Designing a minibinder for an HTH HARE-type domain-containing protein from Iamiaceae

Target sequence: MSFTDTIRRLEEALDERRLELAEAAAAFRAAELELASVRAVAAGAGPGTLTRMSRTDAILAVLRRAGTTMSPSEITSALHAAGRSDGYPSVTATLSYLLKASVVQRPARGRYLAV

Starting binder sequence: SSLRERIRERARGVEIEDPGVREYLRSIVRAGPGAAREFLRMDAEDSGDPERAVEEHAAMLVALTDDEEAIERLADIAEEVL

The predicted pose of the binder on its target:
Amino acid sequence: MSFTDTIRRLEEALDERRLELAEAAAAFRAAELELASVRAVAAGAGPGTLTRMSRTDAILAVLRRAGTTMSPSEITSALHAAGRSDGYPSVTATLSYLLKASVVQRPARGRYLAV
Amino acid sequence: SSLRERIRERARGVEIEDPGVREYLRSIVRAGPGAAREFLRMDAEDSGDPERAVEEHAAMLVALTDDEEAIERLADIAEEVL
């Protein structure tokens, strides 16, 4: 076995570990979001309390209440209608994060849906 | 002013309060130019104002790095996406 073959094998092993780490991080973030959602319900955070939620939780609440796909502009507007002042770029960055965490889906260009 | 100048100026005022989102964006910066390009391209696709969207999101990535070479690369990627 050559040193070149050994290096390639080790590089492949590192890539596998990197993927496993990314998957674990995503699973951890999904668990954190679920816990935060349950805590908001336990604290009596009803439909009219979007302003007290984190941006992450508020976006999820908007999507879950809609029951259908929404665009980032529609989500931002719904947050503003509820009394929040979230900027569009913060909403889209959060949607990208939620998509990576597998808590939302992007079934079409510009359309987001709660899992 | 140039897109590069606007990105740098906007980055000075960026606040990313959510730790999960901040760490996610940092991971994009760390993963290299390919990840940043994909992130900005998707953002442009989803926006009715792609130039502003890319400027704002590139500024978020720039705010999360202090490496001047990486900042220049992010600005180049933003121009490429548009």

Nothing here was measured: every structure and outcome comes from computational prediction.

Mutant 1. Problem: How does Met42Asp/Asp43Tyr/Asp46Pro, in binder helix 3, compare with the starting binder, our first working design? Solution: Predicted affinity falls, so the start is kept. Asp42 trades methionine's packing for a salt bridge to target Arg106, and Tyr43 gains packing and hydrogen bonds around target Thr92 and Tyr112. However, Pro46 only rests against target Gly110, giving up aspartate's salt bridge to Arg106 and hydrogen bonds to Gly110 and Tyr112. Binder Glu45 also loses its salt bridge, and binder Tyr24 and His57 lose hydrogen bonds. These losses probably outweigh the gains.

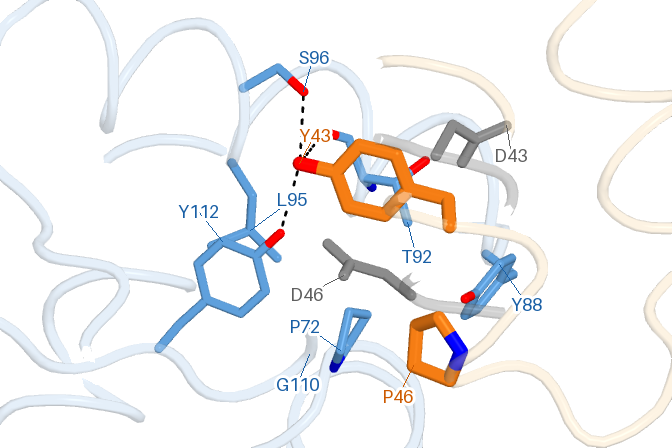
Asp43Tyr and Asp46Pro near target Pro72, Thr92, Gly110 and Tyr112, with old side chains gray, new ones orange and target residues blue. Dashes in these pictures mark polar contacts in a single prediction; the text counts only contacts that most of the models share.

Mutant 2. Problem: What does Val21Ser/Phe39Leu/Glu56Lys, spanning binder helices 2 to 4, do? Solution: It underperforms badly in silico and is discarded. No reliable bound structure emerges, leaving only the old contacts to reason from. Val21 packs against target Ala93, Thr94 and Tyr97, Phe39 against target Ser96, and Glu56 against target Pro89. Small, polar serine may fill valine's place poorly, though the smaller side chain at 39 or the reversed charge at 56 could also matter.

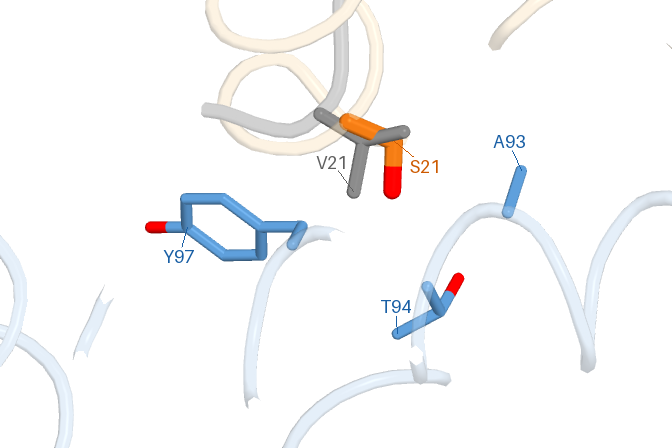
Val21Ser, overlaid on the working design's pose, with target Ala93, Thr94 and Tyr97.

Mutant 3. Problem: What follows from Asp18Glu/Tyr24His, in a binder loop and helix 2? Solution: Predicted affinity rises sharply, and this becomes the working design. Glu18 keeps aspartate's hydrogen bond to target Thr56, and its longer side chain also reaches the backbone of Arg55 and Thr56 and packs against Arg55. His24 preserves tyrosine's packing on target Ser96, Tyr97 and Lys100 and its hydrogen bond to Ser96, while adding a bond to the Ser96 backbone. Better-placed polar groups plausibly explain the gain, but the two changes share the credit.

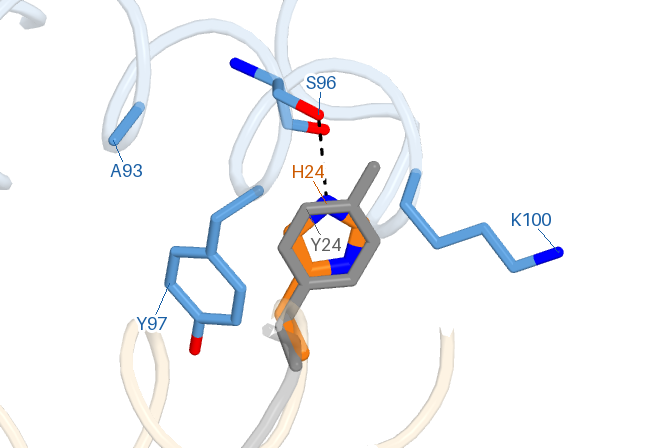
Tyr24His beside target Ala93, Ser96, Tyr97 and Lys100.

Mutant 4. Problem: How does the binder respond to Glu18Asp/His24Tyr/Arg73Gln? Solution: It underperforms in silico, so Glu18 and His24 stay. Restoring the original residues removes the backbone hydrogen bonds to target Arg55, Thr56 and Ser96, along with the packing on Arg55. Position 73, in binder helix 5, has no lasting target contact with either side chain. The result supports the idea that those backbone bonds are useful.

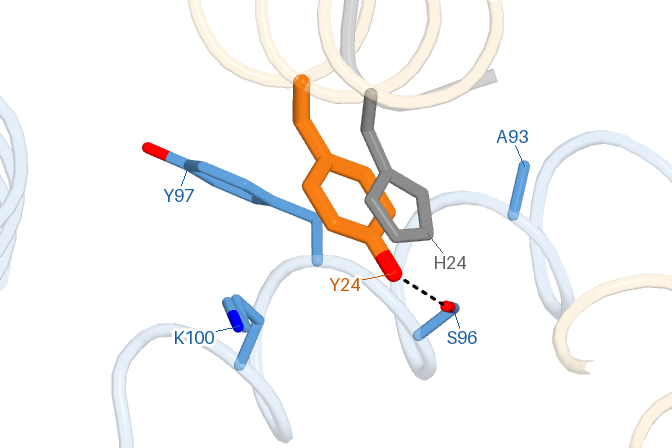
His24Tyr with target Ser96, Tyr97 and Lys100.

Mutant 5. Problem: What is the effect of Val21Ala/Glu45Phe, in binder helices 2 and 3? Solution: Predicted affinity falls steeply, and neither change is kept. The mutant cannot be placed on the target with confidence. Alanine offers less surface than valine to target Ala93, Thr94 and Tyr97, while uncharged phenylalanine cannot replace the salt bridges from Glu45 to target Arg106 and Arg109. Either loss could be responsible.

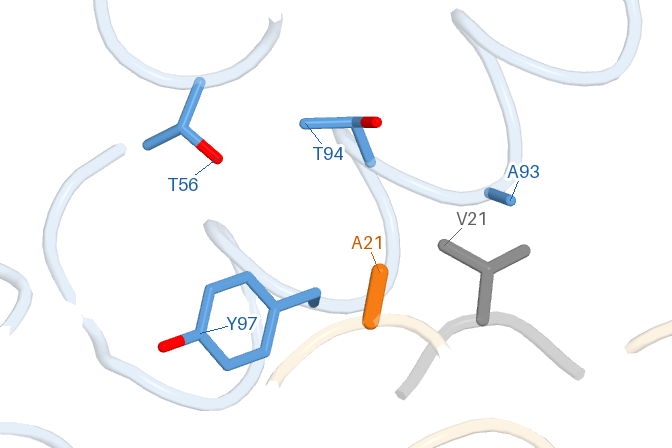
Val21Ala near target Thr56, Ala93, Thr94 and Tyr97.

Mutant 6. Problem: How does Asp43Asn/Asp46Tyr, in binder helix 3, fare? Solution: It underperforms by a wide margin in silico and is set aside. Position 43 only grazes the target before and after. Tyr46 packs against target Arg109 but loses aspartate's salt bridge to Arg106 and its hydrogen bonds and packing with Gly110 and Tyr112. Binder Glu18 gains a hydrogen bond to target Ser54, while binder His24 loses its bond to the Ser96 backbone. Removing the compact carboxylate at 46 is the likeliest cause.

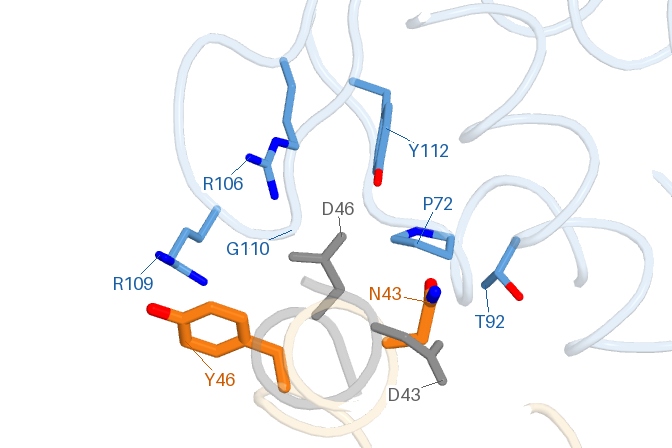
Asp46Tyr and Asp43Asn with target Thr92, Arg106, Arg109, Gly110 and Tyr112.

Mutant 7. Problem: What happens with His24Trp/Asp46Gln, in binder helices 2 and 3? Solution: There is a large fall in predicted affinity, and the working design stands. The bound arrangement is too uncertain to read. Bulky tryptophan may be unable to reproduce histidine's hydrogen bonds to target Ser96. Glutamine can form hydrogen bonds, but it is longer than aspartate and lacks the charge that pairs with target Arg106.

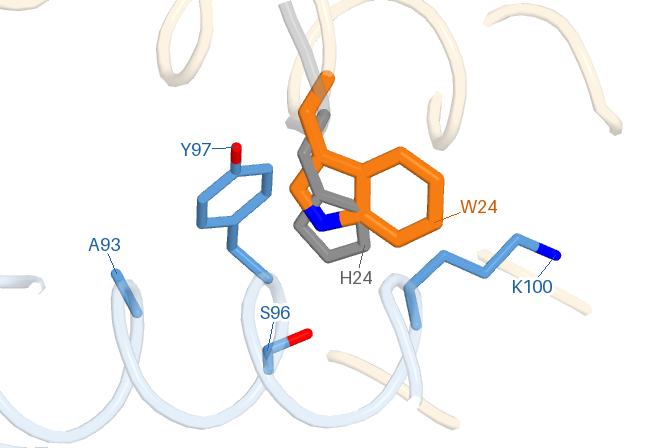
His24Trp, superimposed on the working design's pose, beside target Ser96, Tyr97 and Lys100.

Mutant 8. Problem: What comes of Ser2Thr/Glu9Arg/Glu17Asp, toward the binder's N-terminus? Solution: This mutant outperforms the working design in silico, and all three changes carry forward. Position 2, in a loop, and position 9, in helix 1, have no steady hold on the target before or after. Loop residue Asp17 keeps the salt bridge that glutamate makes with target Arg55. Elsewhere, binder His24 gains a hydrogen bond to the backbone of target Tyr97. That may help, but the changed residues' own contacts do not explain the improvement.

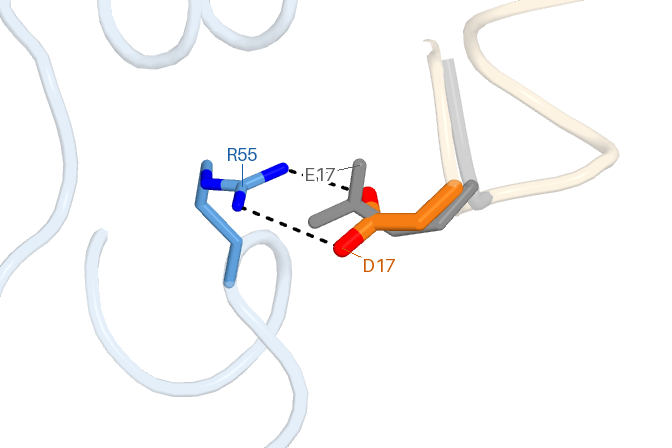
Glu17Asp next to target Arg55.

Mutant 9. Problem: Where does Phe39Gln/Glu56Gln/Ile77Ala, in binder helices 3 to 5, leave the design? Solution: Predicted affinity rises, making this the new working design. Gln39 replaces phenylalanine's packing on target Ser96 with a hydrogen bond, a sensible match between an amide and a polar residue. Gln56 lies against target Pro89 as glutamate does, and position 77 has no lasting target contact. Binder His57 shifts its packing from target Pro89 to Ala93. The new hydrogen bond is a plausible contributor, though it is not tested alone.

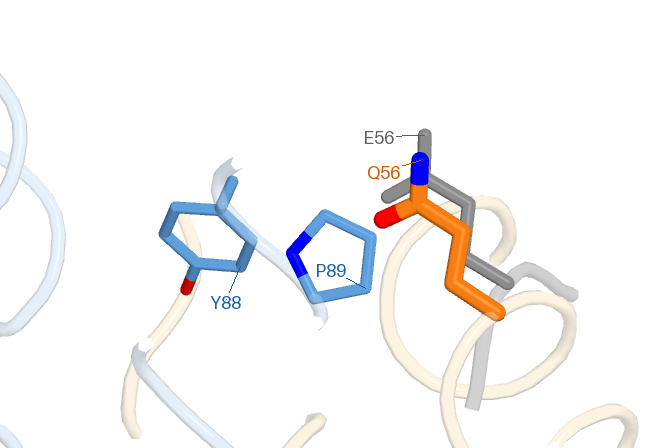
Glu56Gln beside target Tyr88 and Pro89.

Mutant 10. Problem: How does Asp46Arg/Ala53Met/Met60Phe, in binder helices 3 and 4, perform? Solution: In silico it underperforms severely, and it is dropped. No dependable complex is predicted. Arginine at 46 would put a positive charge where aspartate pairs with target Arg106, inviting repulsion. The other changes add bulk where Ala53 brushes target Tyr88 and rigidity where Met60 fits against target Pro89 and Ala93, so crowding is also possible.

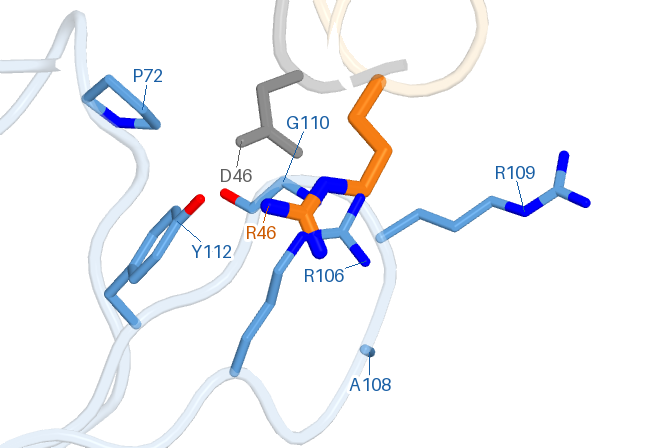
Asp46Arg, placed on the working design's pose, among target Pro72, Arg106, Arg109, Gly110 and Tyr112.

Mutant 11. Problem: What does His24Phe/Met42Asp/Leu64Met, across binder helices 2 to 4, bring? Solution: Predicted affinity falls a long way, so nothing is adopted. The mutant's placement is uncertain. Phenylalanine keeps a ring at 24, but its side chain cannot make histidine's hydrogen bonds to target Ser96 and Tyr97. Met42Asp, also present in mutant 1, removes the methionine that packs on target Arg106, whereas Leu64 has no steady target contact to lose. The changes at 24 and 42 are therefore the stronger suspects.

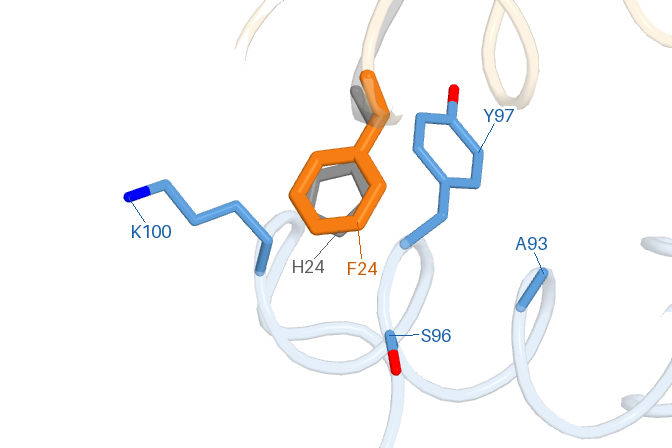
His24Phe near target Ala93, Ser96, Tyr97 and Lys100.

Mutant 12. Problem: What results from Glu18Trp/Gln39Ser/Asp46Tyr, in the binder's loop and helix 3? Solution: The mutant greatly underperforms in silico and is not retained. With no trustworthy pose, the explanation is tentative. Tryptophan lacks the carboxylate with which Glu18 accepts hydrogen bonds from target Arg55 and Thr56. Serine may be too short to reach target Ser96, and Tyr46 again removes the charge facing target Arg106. Separate parts of the interface are thus disturbed at once.

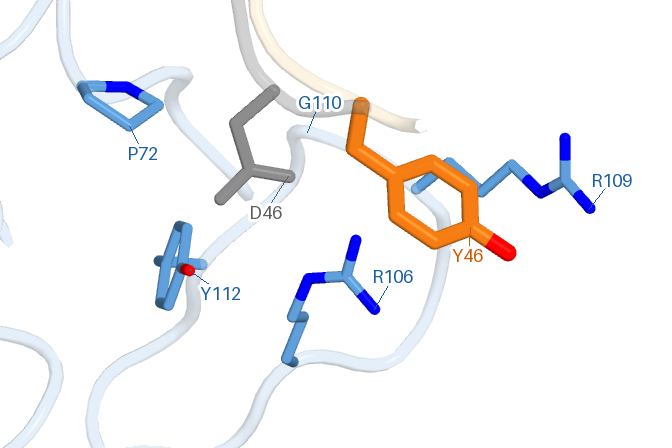
Asp46Tyr, laid over the working design's pose, with target Pro72, Arg106, Gly110 and Tyr112.

Mutant 13. Problem: How does Glu18Arg/Leu25Gln/His57Arg, in the binder's loop and helices 2 and 4, compare? Solution: Predicted affinity falls heavily, leaving the working design in place. No convincing binding mode is found. Arg18 would bring positive charge beside target Arg55 and could not accept glutamate's hydrogen bonds. Long, charged Arg57 may fit poorly where histidine bonds to target Thr92 and packs on Thr92 and Ala93. Leu25 only skims target Ala93, but a polar replacement might unsettle the binder's own packing.

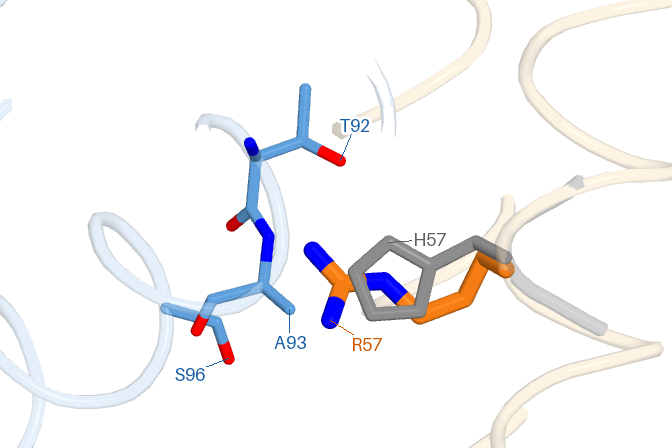
His57Arg, overlaid on the working design's pose, near target Thr92, Ala93 and Ser96.

Mutant 14. Problem: What do the helix 3 changes Gln39Asp/Glu45Val do to the binder? Solution: The pair underperforms markedly in silico, and both are rejected. The predicted complex is unreliable. Aspartate is shorter than glutamine and may miss target Ser96. Valine cannot form the salt bridge from Glu45 to target Arg106 and has less reach toward Arg109. Both replacements also tend to favor helices less than the residues they displace.

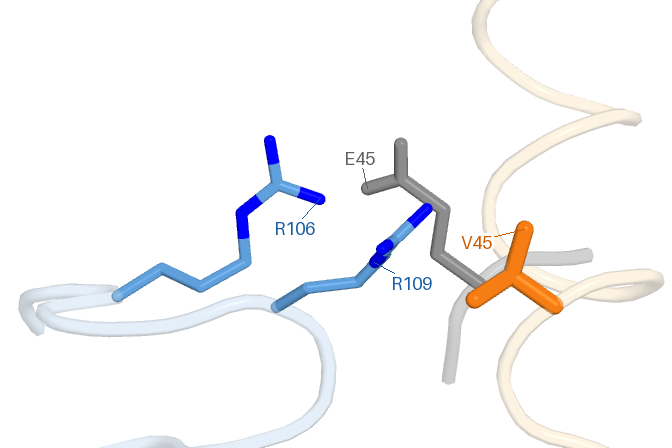
Glu45Val with target Arg106 and Arg109.

Mutant 15. Problem: What is the outcome of Glu18Trp/Gln39Glu/Asp46Tyr in the binder? Solution: Predicted affinity again falls drastically, and the working design is unchanged. This mutant differs from mutant 12 only at 39, and it too lacks a credible pose. Glutamate matches glutamine's length and could in principle reach target Ser96, yet it brings no rescue. Suspicion falls on the shared changes, which remove the carboxylates facing target Arg55 and Arg106.

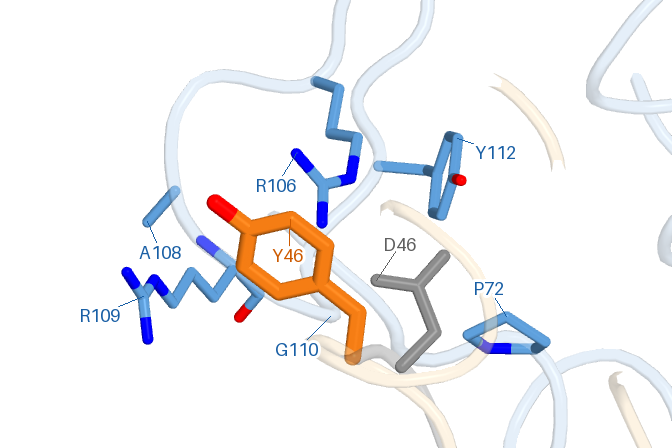
Asp46Tyr, superimposed on the working design's pose, near target Arg106, Arg109, Gly110 and Tyr112.

Mutant 16. Problem: How does Val21Leu/Glu45Trp/His57Leu, in binder helices 2 to 4, turn out? Solution: It strongly underperforms in silico and is not carried forward. Its position on the target is unresolved. Leucine is hydrophobic like valine but may be too large against target Ala93, Thr94 and Tyr97. Trp45 forfeits the salt bridge to target Arg106, and Leu57 the side-chain hydrogen bond to target Thr92. Extra hydrophobic surface apparently does not compensate.

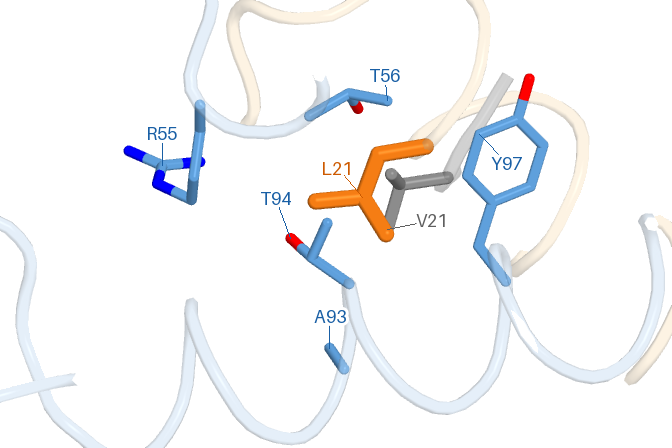
Val21Leu beside target Thr56, Ala93, Thr94 and Tyr97.

The best design overall is mutant 9, which carries Ser2Thr/Glu9Arg/Glu17Asp/Asp18Glu/Tyr24His/Phe39Gln/Glu56Gln/Ile77Ala. It far outperforms the start in silico, and its interface is predicted with confidence.

Final binder sequence: STLRERIRRRARGVEIDEPGVREHLRSIVRAGPGAAREQLRMDAEDSGDPERAVEQHAAMLVALTDDEEAIERLADAAEEVL

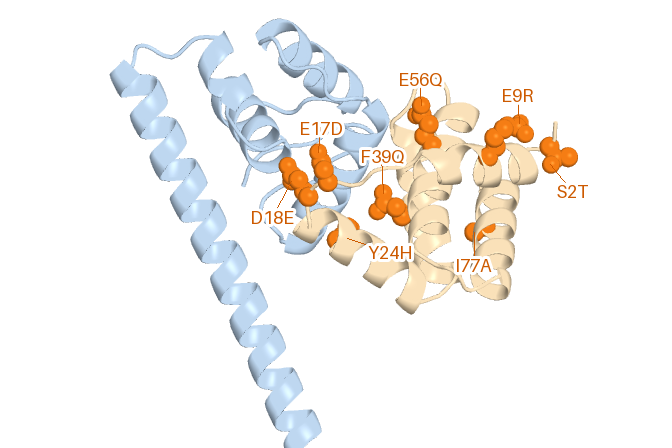
The whole final complex, with the target pale blue, the binder pale orange and side chains that differ from the start as orange spheres.

The predictions favor acidic binder residues at both ends of the site. At one end, Asp17 pairs with target Arg55, while Glu18 reaches the backbone of Arg55 and Thr56. At the other, Glu45 and Asp46 pair with target Arg106, with Met42 packing alongside and Asp46 also bonding to target Gly110 and Tyr112.

Between them, the target helix running from Pro89 to Lys100 appears to suit modest packing combined with well-placed hydrogen bonds. The favored binder residues are compact, hydrophobic valine at 21, histidine at 24 and glutamine at 39 to bond with target Ser96, histidine at 57 to bond with target Thr92, and Gln56 and Met60 to cover target Pro89.

The predictions argue against losing the negative charge at binder positions 18, 45 or 46, resizing Val21, or replacing His24 with a larger aromatic or His57 with arginine or leucine. Because every mutant combines changes, these preferences remain inferences rather than proven effects of single residues.